Scientist: The surface this nanobody covers is a mostly helical face of a SAV-6107-like HEPN domain-containing protein from Pseudonocardiaceae.

The target sequence is MTTTLDHRDHPQDPLSTVPEPALTLLSQAQRGLADAEVDRDAAQRFATSYLAALRAAAALLALRGRPHRANARPMSVWTLLASVAPEMREWAAFFASCSATRASVQAGITRAVTDRSADDLVRQAGQFVELVERAVHGSR

The starting nanobody is QLQLVESGGGLVQAGGSMRLSCAASGSVDILADGWHRQAPGKQRELVAAIFYGSPAYDDSVKGRFTISRDNTKNTVYLQMNSLKVEDTAVYYCARYPSSNPGKLYWGQGTQVTVSS

Structure prediction before any mutation:
């Protein structure tokens, strides 16, 4: 089991120690990927799969806790993910590399997305969500 | 496999400019290109990246740095203007493969030193 057991009161079942918000975010991420796989609109597939990745990252942050820094400026989800989950640092960098495309789509500028780039993101978000699911559940 | 070679680093005065290059040899499908940097005692951080032609920048370098790609030379550039002492770091180029973008290809790094 790769998940660290909580030392506070007593050993607990890994699933029984997972915060409810983390499980909800992970479920929403999985539903978002399913929706993206069937959406004919490339920009929508991109946006939905990016949001799924954000929700998976947020789930891991909910599980491991966010770093507290006095006087710190707000940090992106990807910067926070890299700090609490160093093993996901390169995944965080990849999704950060897509941030300008995501911002363009949110602003209604869909020419930044092709069917190829959308399909690539659906696949990569799927791999990332699966990795986070394993980390949250402590599975091998 | 993909081999990455950075060049263009060195010593520069504050306020100056420098251009880094990262040439790739090999044939691997790439989703994105990036430049990262690591200052002494700090973690490596993303500085700039291109995903399907869309550049993204860390807030600390917006307006001063420009990332670009020449597809015919399979080369990525980082133009750094208005350099500050805090830009001093080893700069690494990275390529994000389509097969697994969570496992990047890295160059060996090039030192950039900005003196006051």
């Amino acid at each position: 089991m790769t998940t660290t057991l909580d030392h506070r009161d007593h050993p607990q079942d890994p699933l029984s120690t997972v915060p409810e918000p983390a499980l909800t975010l992970l479920s929403q991420a999985q539903r978002g990927l399913a929706d993206a796989e069937v959406d004919r609109d490339a920009a929508q597939r991109f946006a939905t799969s990016y949001l799924a990745a954000l929700r998976a990252a947020a789930a891991l942050l909910a599980l491991r806790g966010r770093p507290h820094r006095a006087n710190a400026r707000p940090m992106s989800v990807w910067t926070l993910l890299a700090s609490v989950a160093p093993e996901m640092r390169e995944w965080a960098a990849f999704f950060a590399s897509c941030s300008a495309t995501r911002a363009s789509v949110q602003a209604g500028i869909t020419r930044a997305v092709t069917d190829r780039s959308a399909d690539d993101l659906v696949r990569q978000a799927g791999q990332f969500v699966e990795l986070v699911e394993r980390a949250v559940h402590g599975s091998r | 496999q993909l081999q990455l070679v950075e060049s263009g680093g060195g010593l520069v005065q504050a306020g100056g400019s420098m251009r880094l290059s990262c040439a790739a040899s090999g044939s691997v499908d790439i989703l994105a290109d990036g430049w990262h940097r690591q200052a002494p005692g700090k973690q490596r951080e993303l500085v700039a990246a291109i995903f399907y032609g869309s550049p993204a920048y860390d807030d600390s370098v917006k307006g001063r740095f420009t990332i670009s790609r020449d597809n015919t030379k399979n080369t990525v550039y980082l133009q750094m203007n208005s350099l500050k002492v805090e830009d001093t770091a080893v700069y690494y180029c990275a390529r994000y493969p389509s097969s697994n973008p969570g496992k990047l290809y890295w160059g060996q790094g090039t030192q950039v030193t900005v003196s006051s």

Colleague: That face has an aromatic patch, F46, W91 and F94, along with small residues such as S97 and charged ones including E90, R116, D120 and R123. All structures and binding outcomes here come from computation, not measurement. Numbering runs sequentially along each chain rather than following an antibody scheme.

Scientist: Is predicted binding gained or reduced with S99R+G102R, in CDR3?

Colleague: Reduced, sharply. Binder S99 only grazes target Q127, and G102 grazes target E90 and W91. With both arginines there is no reliable pose. Their bulk or charge may not fit, but no contacts are available to confirm that.

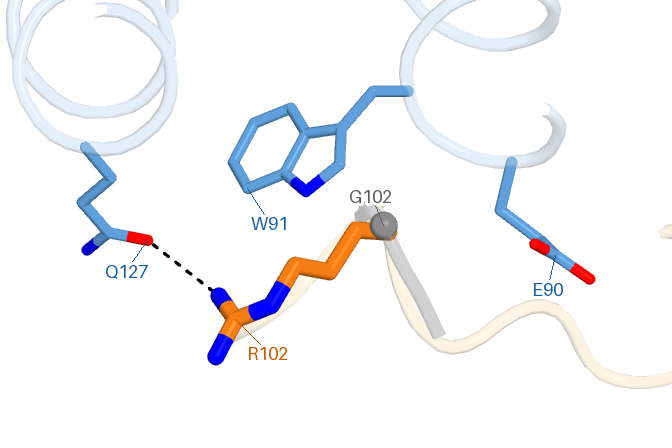
G102R, with the old residue gray, the new one orange, and target E90, W91 and Q127 blue. Dashes in these pictures mark polar contacts in a single prediction; only those that persist from model to model count as bonds in the text.

Scientist: Is the S98R mutant predicted to be a poorer binder than the start?

Colleague: No, a far better one, and it becomes the working design. In CDR3, S98 makes a backbone hydrogen bond to target Q124. Arginine keeps it, adds another to R123 and forms a salt bridge with D120. Reaching that carboxylate seems to outweigh the like charge of target R116 nearby.

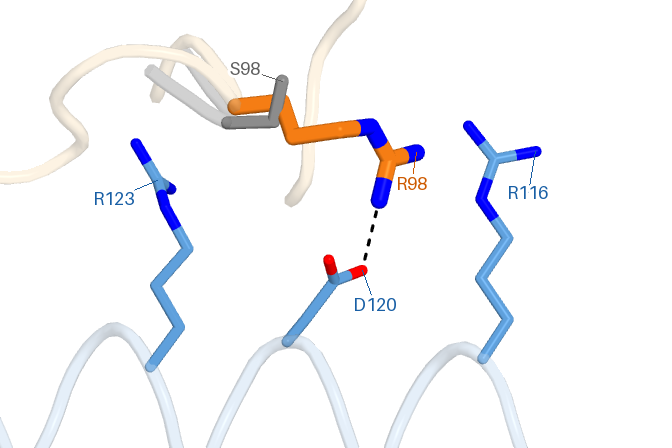
S98R beside target R116, D120 and R123.

Scientist: What does S54T+A56N do to the modelled interaction?

Colleague: Nothing notable; it holds, and the working design stays. Both CDR2 residues initially just skim the target. Their replacements rest against target A100, and N56 hydrogen-bonds to target S99 and the A96 backbone, while binder F51 loses target S117. Extra contacts at the rim need not bring a net gain.

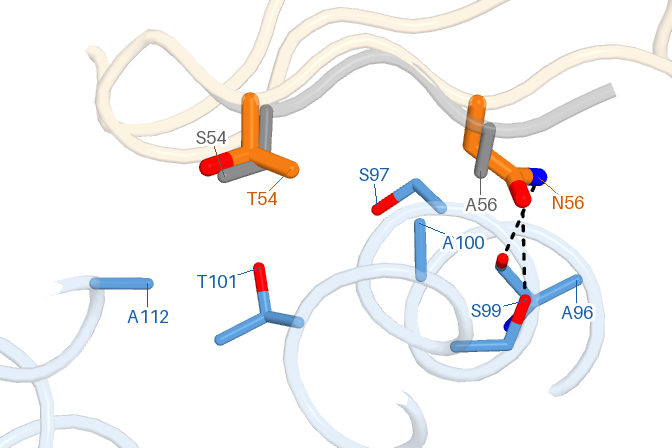
S54T+A56N near target A96, S97, S99, A100 and T101.

Scientist: Is L31F+P101Y predicted to be deleterious to binding?

Colleague: Yes, severely. In CDR1, F31 meets target F94, D120 and Q124, as leucine does. In CDR3, however, Y101 gives up proline's seat against target W91, F94 and Q124 to contact and hydrogen-bond with R123. Binder R98 also loses its backbone bond to Q124. I suspect the proline's loss, though neither substitution is isolated.

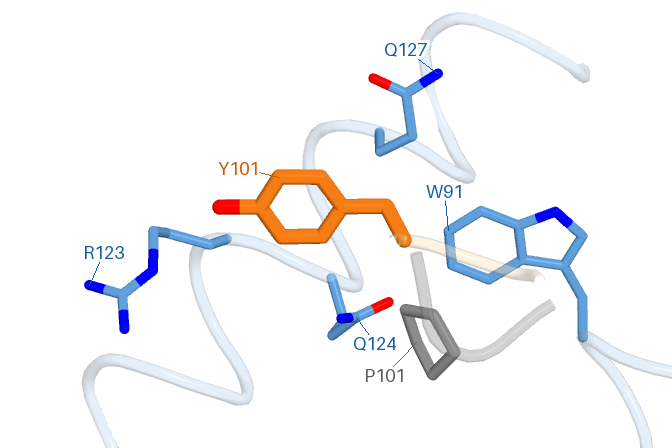
P101Y with target W91, R123, Q124 and Q127, the old binder laid onto the new pose.

Scientist: Relative to the working design, would S54Y+G102Y be expected to raise or lower binding?

Colleague: Lower it, most likely by a lot. Binder S54 lightly brushes target S97 and T101, as G102 does E90 and W91. The mutant cannot be placed with confidence, so crowding by either ring is only a guess.

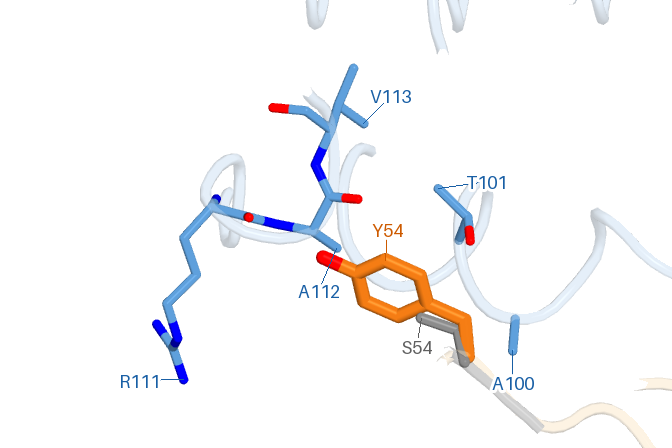
S54Y laid onto the earlier design's pose, near target A100, T101 and A112.

Scientist: Is computed binding gained or reduced with A32L+S54I?

Colleague: Reduced. Both original residues hardly reach the target, whereas L32 in CDR1 presses against target F94 and S97, and I54 against A100. Yet binder F51 and P101 both lose target F94, and R98 loses its backbone bond to Q124. The added bulk may displace more useful contacts.

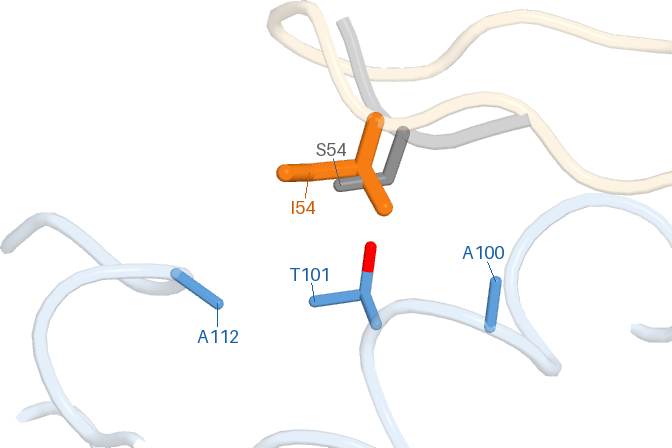
S54I beside target A100, T101 and A112.

Scientist: Is S54V+N100Y predicted to bind more poorly than the working design?

Colleague: No, better, and both substitutions carry forward. In CDR3, N100 scarcely meets target W91 and Q127; tyrosine lies against both and hydrogen-bonds to W91. V54 reaches target A100. Binder F51 trades target S117 for T101, and L31 loses target D120. Covering the tryptophan with a ring plausibly helps, but valine may contribute too.

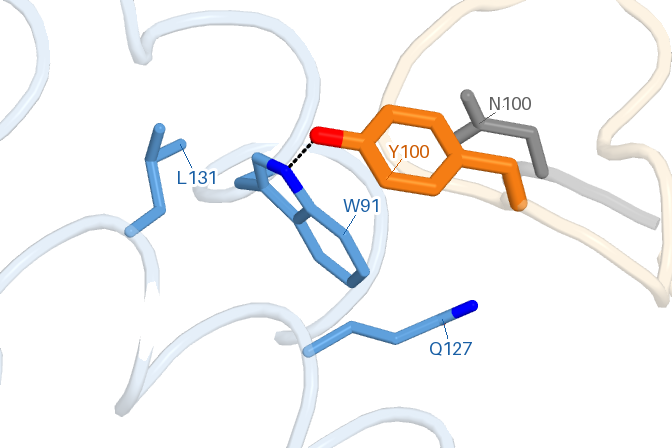
N100Y with target W91, Q127 and L131.

Scientist: Tell me what L31I+L104A does to the predicted interaction.

Colleague: It tightens it, making this the working design. I31 retains target F94, and A104 in CDR3 retains both the packing and the backbone hydrogen bond with target E90, so those need no long side chain. Binder A32 gains target F94 and F51 gains S97, while Y100 loses its hydrogen bond to W91. The pair may let neighbouring residues settle closer.

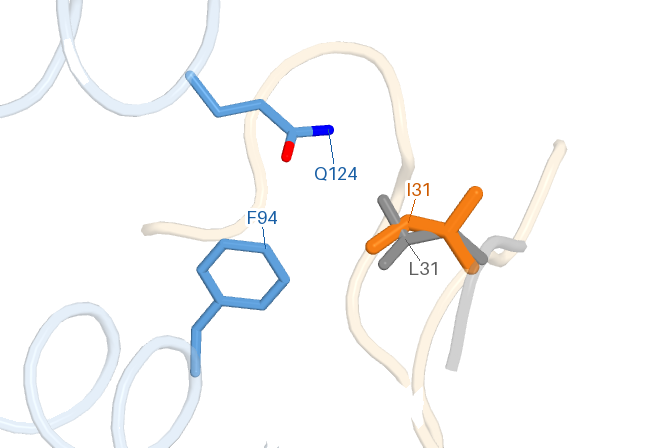
L31I beside target F94 and Q124.

Scientist: Is A49Q+P101F deleterious to modelled binding?

Colleague: Yes, strongly. A49 in CDR2 sits against target S97, and binder P101 against W91, F94 and Q124. No trustworthy pose emerges for the mutant. Both substitutions enlarge residues already in contact, and removing proline also frees the backbone, so either could be responsible.

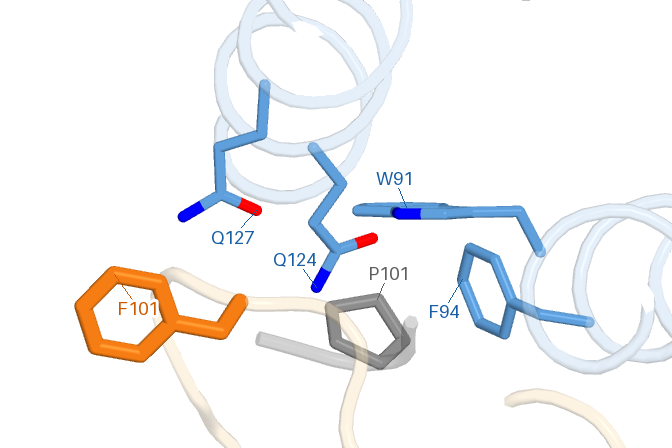
P101F laid onto the earlier design's pose, with target W91, F94, Q124 and Q127.

Scientist: Would you expect F51V+G102Y to raise or lower binding against the working design?

Colleague: Lower it, probably greatly. F51 in CDR2 spans target F46, F94, S97, C98 and T101, an area valine could hardly cover. Tyrosine meanwhile adds bulk near target E90 and W91, where glycine has no side chain. Without a dependable pose, both explanations remain inferences.

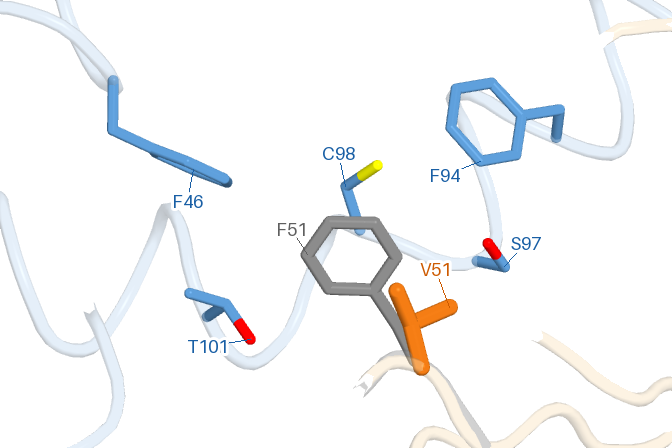
F51V laid onto the earlier design's pose, with target F46, F94, S97, C98 and T101.

Scientist: With R98S+G102S, is predicted binding gained or reduced?

Colleague: Much reduced. S98 keeps the backbone bond to target R123 but loses the one to Q124 and the D120 salt bridge. S102 now leans on target W91, while binder Y100 comes off it and binder S99 loses its backbone bond to Q127. Gains elsewhere, such as binder Y52 against target R116, apparently cannot compensate. This fits arginine's earlier benefit, though G102S may add to the cost.

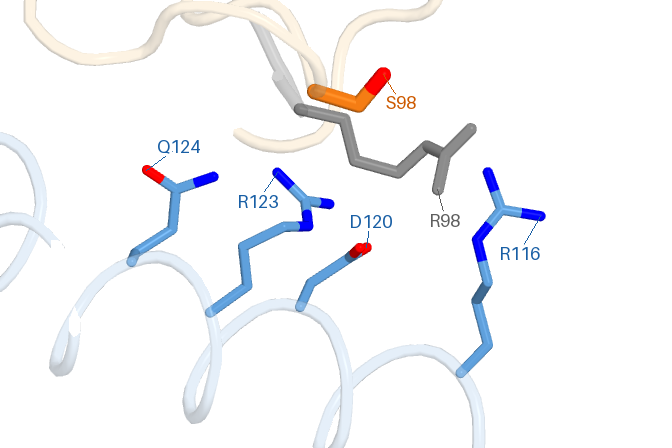
R98S with target R116, D120, R123 and Q124.

Scientist: Is the Y100F mutant a poorer binder in the predictions?

Colleague: Yes, poorer. Either ring lies against target W91 and Q127, though binder F51 loses target S97 in the mutant. The hydroxyl seems to matter, but Y100 has no hydrogen bond to the target in the working design, so the contacts do not really explain why.

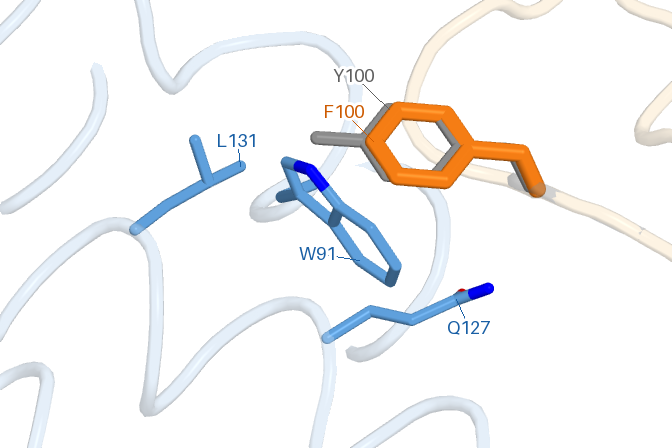
Y100F beside target W91, Q127 and L131.

Scientist: What does R98H do to the computed interaction?

Colleague: It loosens it. Histidine hydrogen-bonds to target D120 and R123 and keeps the backbone bond to Q124, but the salt bridge is gone. Binder I31 gains target D120, and F51 loses S97. A shorter, mostly neutral side chain appears to be an incomplete substitute for arginine opposite an aspartate.

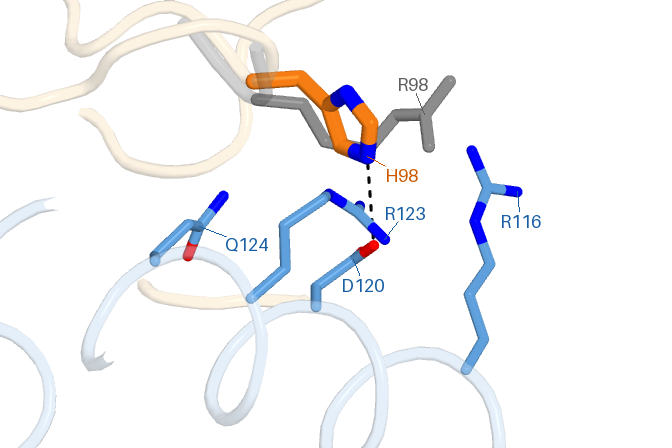
R98H among target R116, D120, R123 and Q124.

Scientist: Is A32M+P101L expected to harm binding?

Colleague: Yes, badly. Binder A32 and P101 both touch target F94, and the proline also meets W91 and Q124. The mutant has no convincing pose to inspect. Longer, more flexible side chains may fit poorly here, which would agree with the other mutants at these positions.

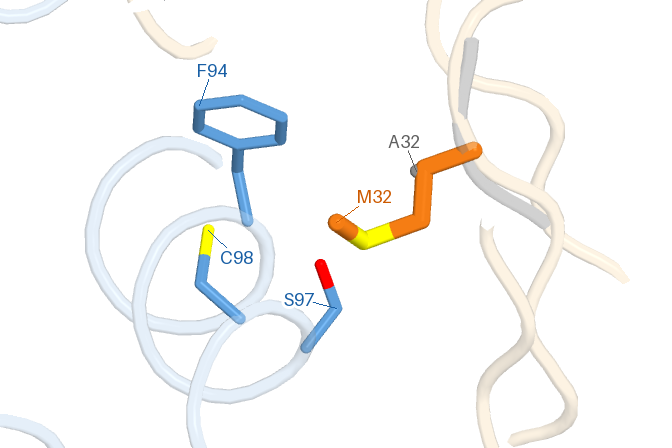
A32M laid onto the earlier design's pose, near target F94, S97 and C98.

Scientist: Would R98K+P101S be expected to raise or lower binding?

Colleague: Lower it, most likely steeply, and the pose shifts. Lysine stays near the positive charge of target R116 without arginine's salt bridge or backbone bonds. S101 only brushes target W91 and Q127. Binder D29 loses its salt bridge to R116, F51 its contact with S97, and S99 its backbone bond to Q127. Since a small replacement for proline also fares poorly, its shape or rigidity may matter, though lysine could share the blame.

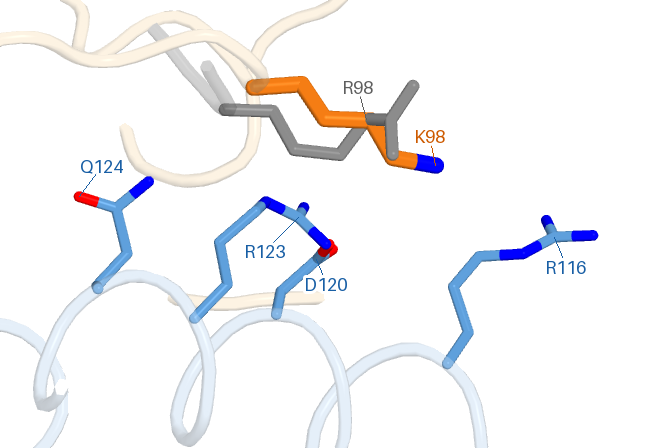
R98K with target R116, D120, R123 and Q124.

Scientist: Is modelled binding gained or reduced with Y96N?

Colleague: Reduced. Y96 in CDR3 covers target A93 and F94. Asparagine keeps F94 and adds a hydrogen bond to the E90 backbone, but loses A93. The ring's broad packing seems worth more than that polar contact.

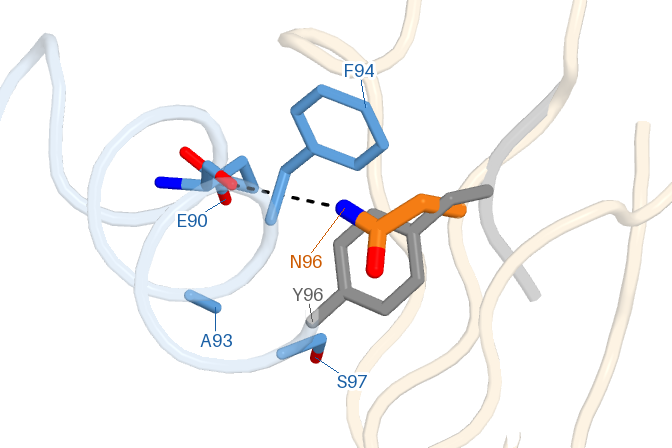
Y96N beside target E90, A93, F94 and S97.

Scientist: Which design ranks highest overall?

Colleague: The one carrying L31I+S54V+S98R+N100Y+L104A. It is predicted to bind far better than the start, with a confidently modelled interface.

Its sequence is QLQLVESGGGLVQAGGSMRLSCAASGSVDIIADGWHRQAPGKQRELVAAIFYGVPAYDDSVKGRFTISRDNTKNTVYLQMNSLKVEDTAVYYCARYPRSYPGKAYWGQGTQVTVSS

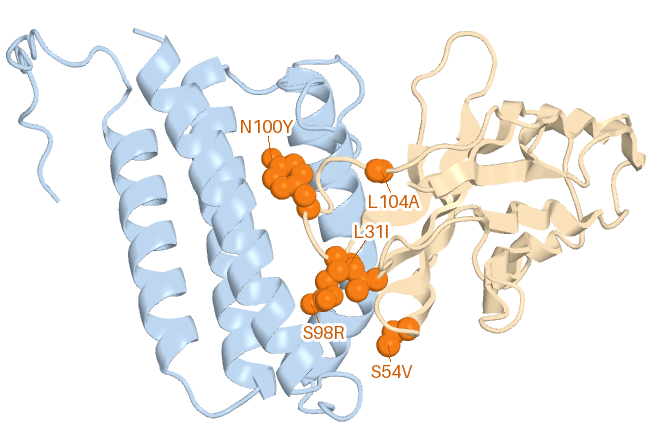
The whole final complex, target pale blue and binder pale orange, with side chains that differ from the start as orange spheres.

Scientist: So what does this target want from a binder?

Colleague: The predictions favor covering its aromatic patch with binder rings, F51, Y96 and Y100, alongside I31, A32 and P101. They favor arginine at binder position 98, paired with target D120, over serine or histidine, and tyrosine over asparagine at 96 and over phenylalanine at 100. Those preferences rest on single substitutions and are the firmest. Polar contacts complete the interface: binder D29 with target R116, Y52 with D120, and W106 and the A104 backbone bond with E90.

They also favor keeping binder A32, A49 and G102 small and leaving P101 in place, although that evidence comes only from paired substitutions. Valine is accommodated at 54, while the pairs containing isoleucine or tyrosine there fare worse. The thing to avoid is a new contact at the edge that costs the packing around target W91 and F94 or the salt bridge to D120.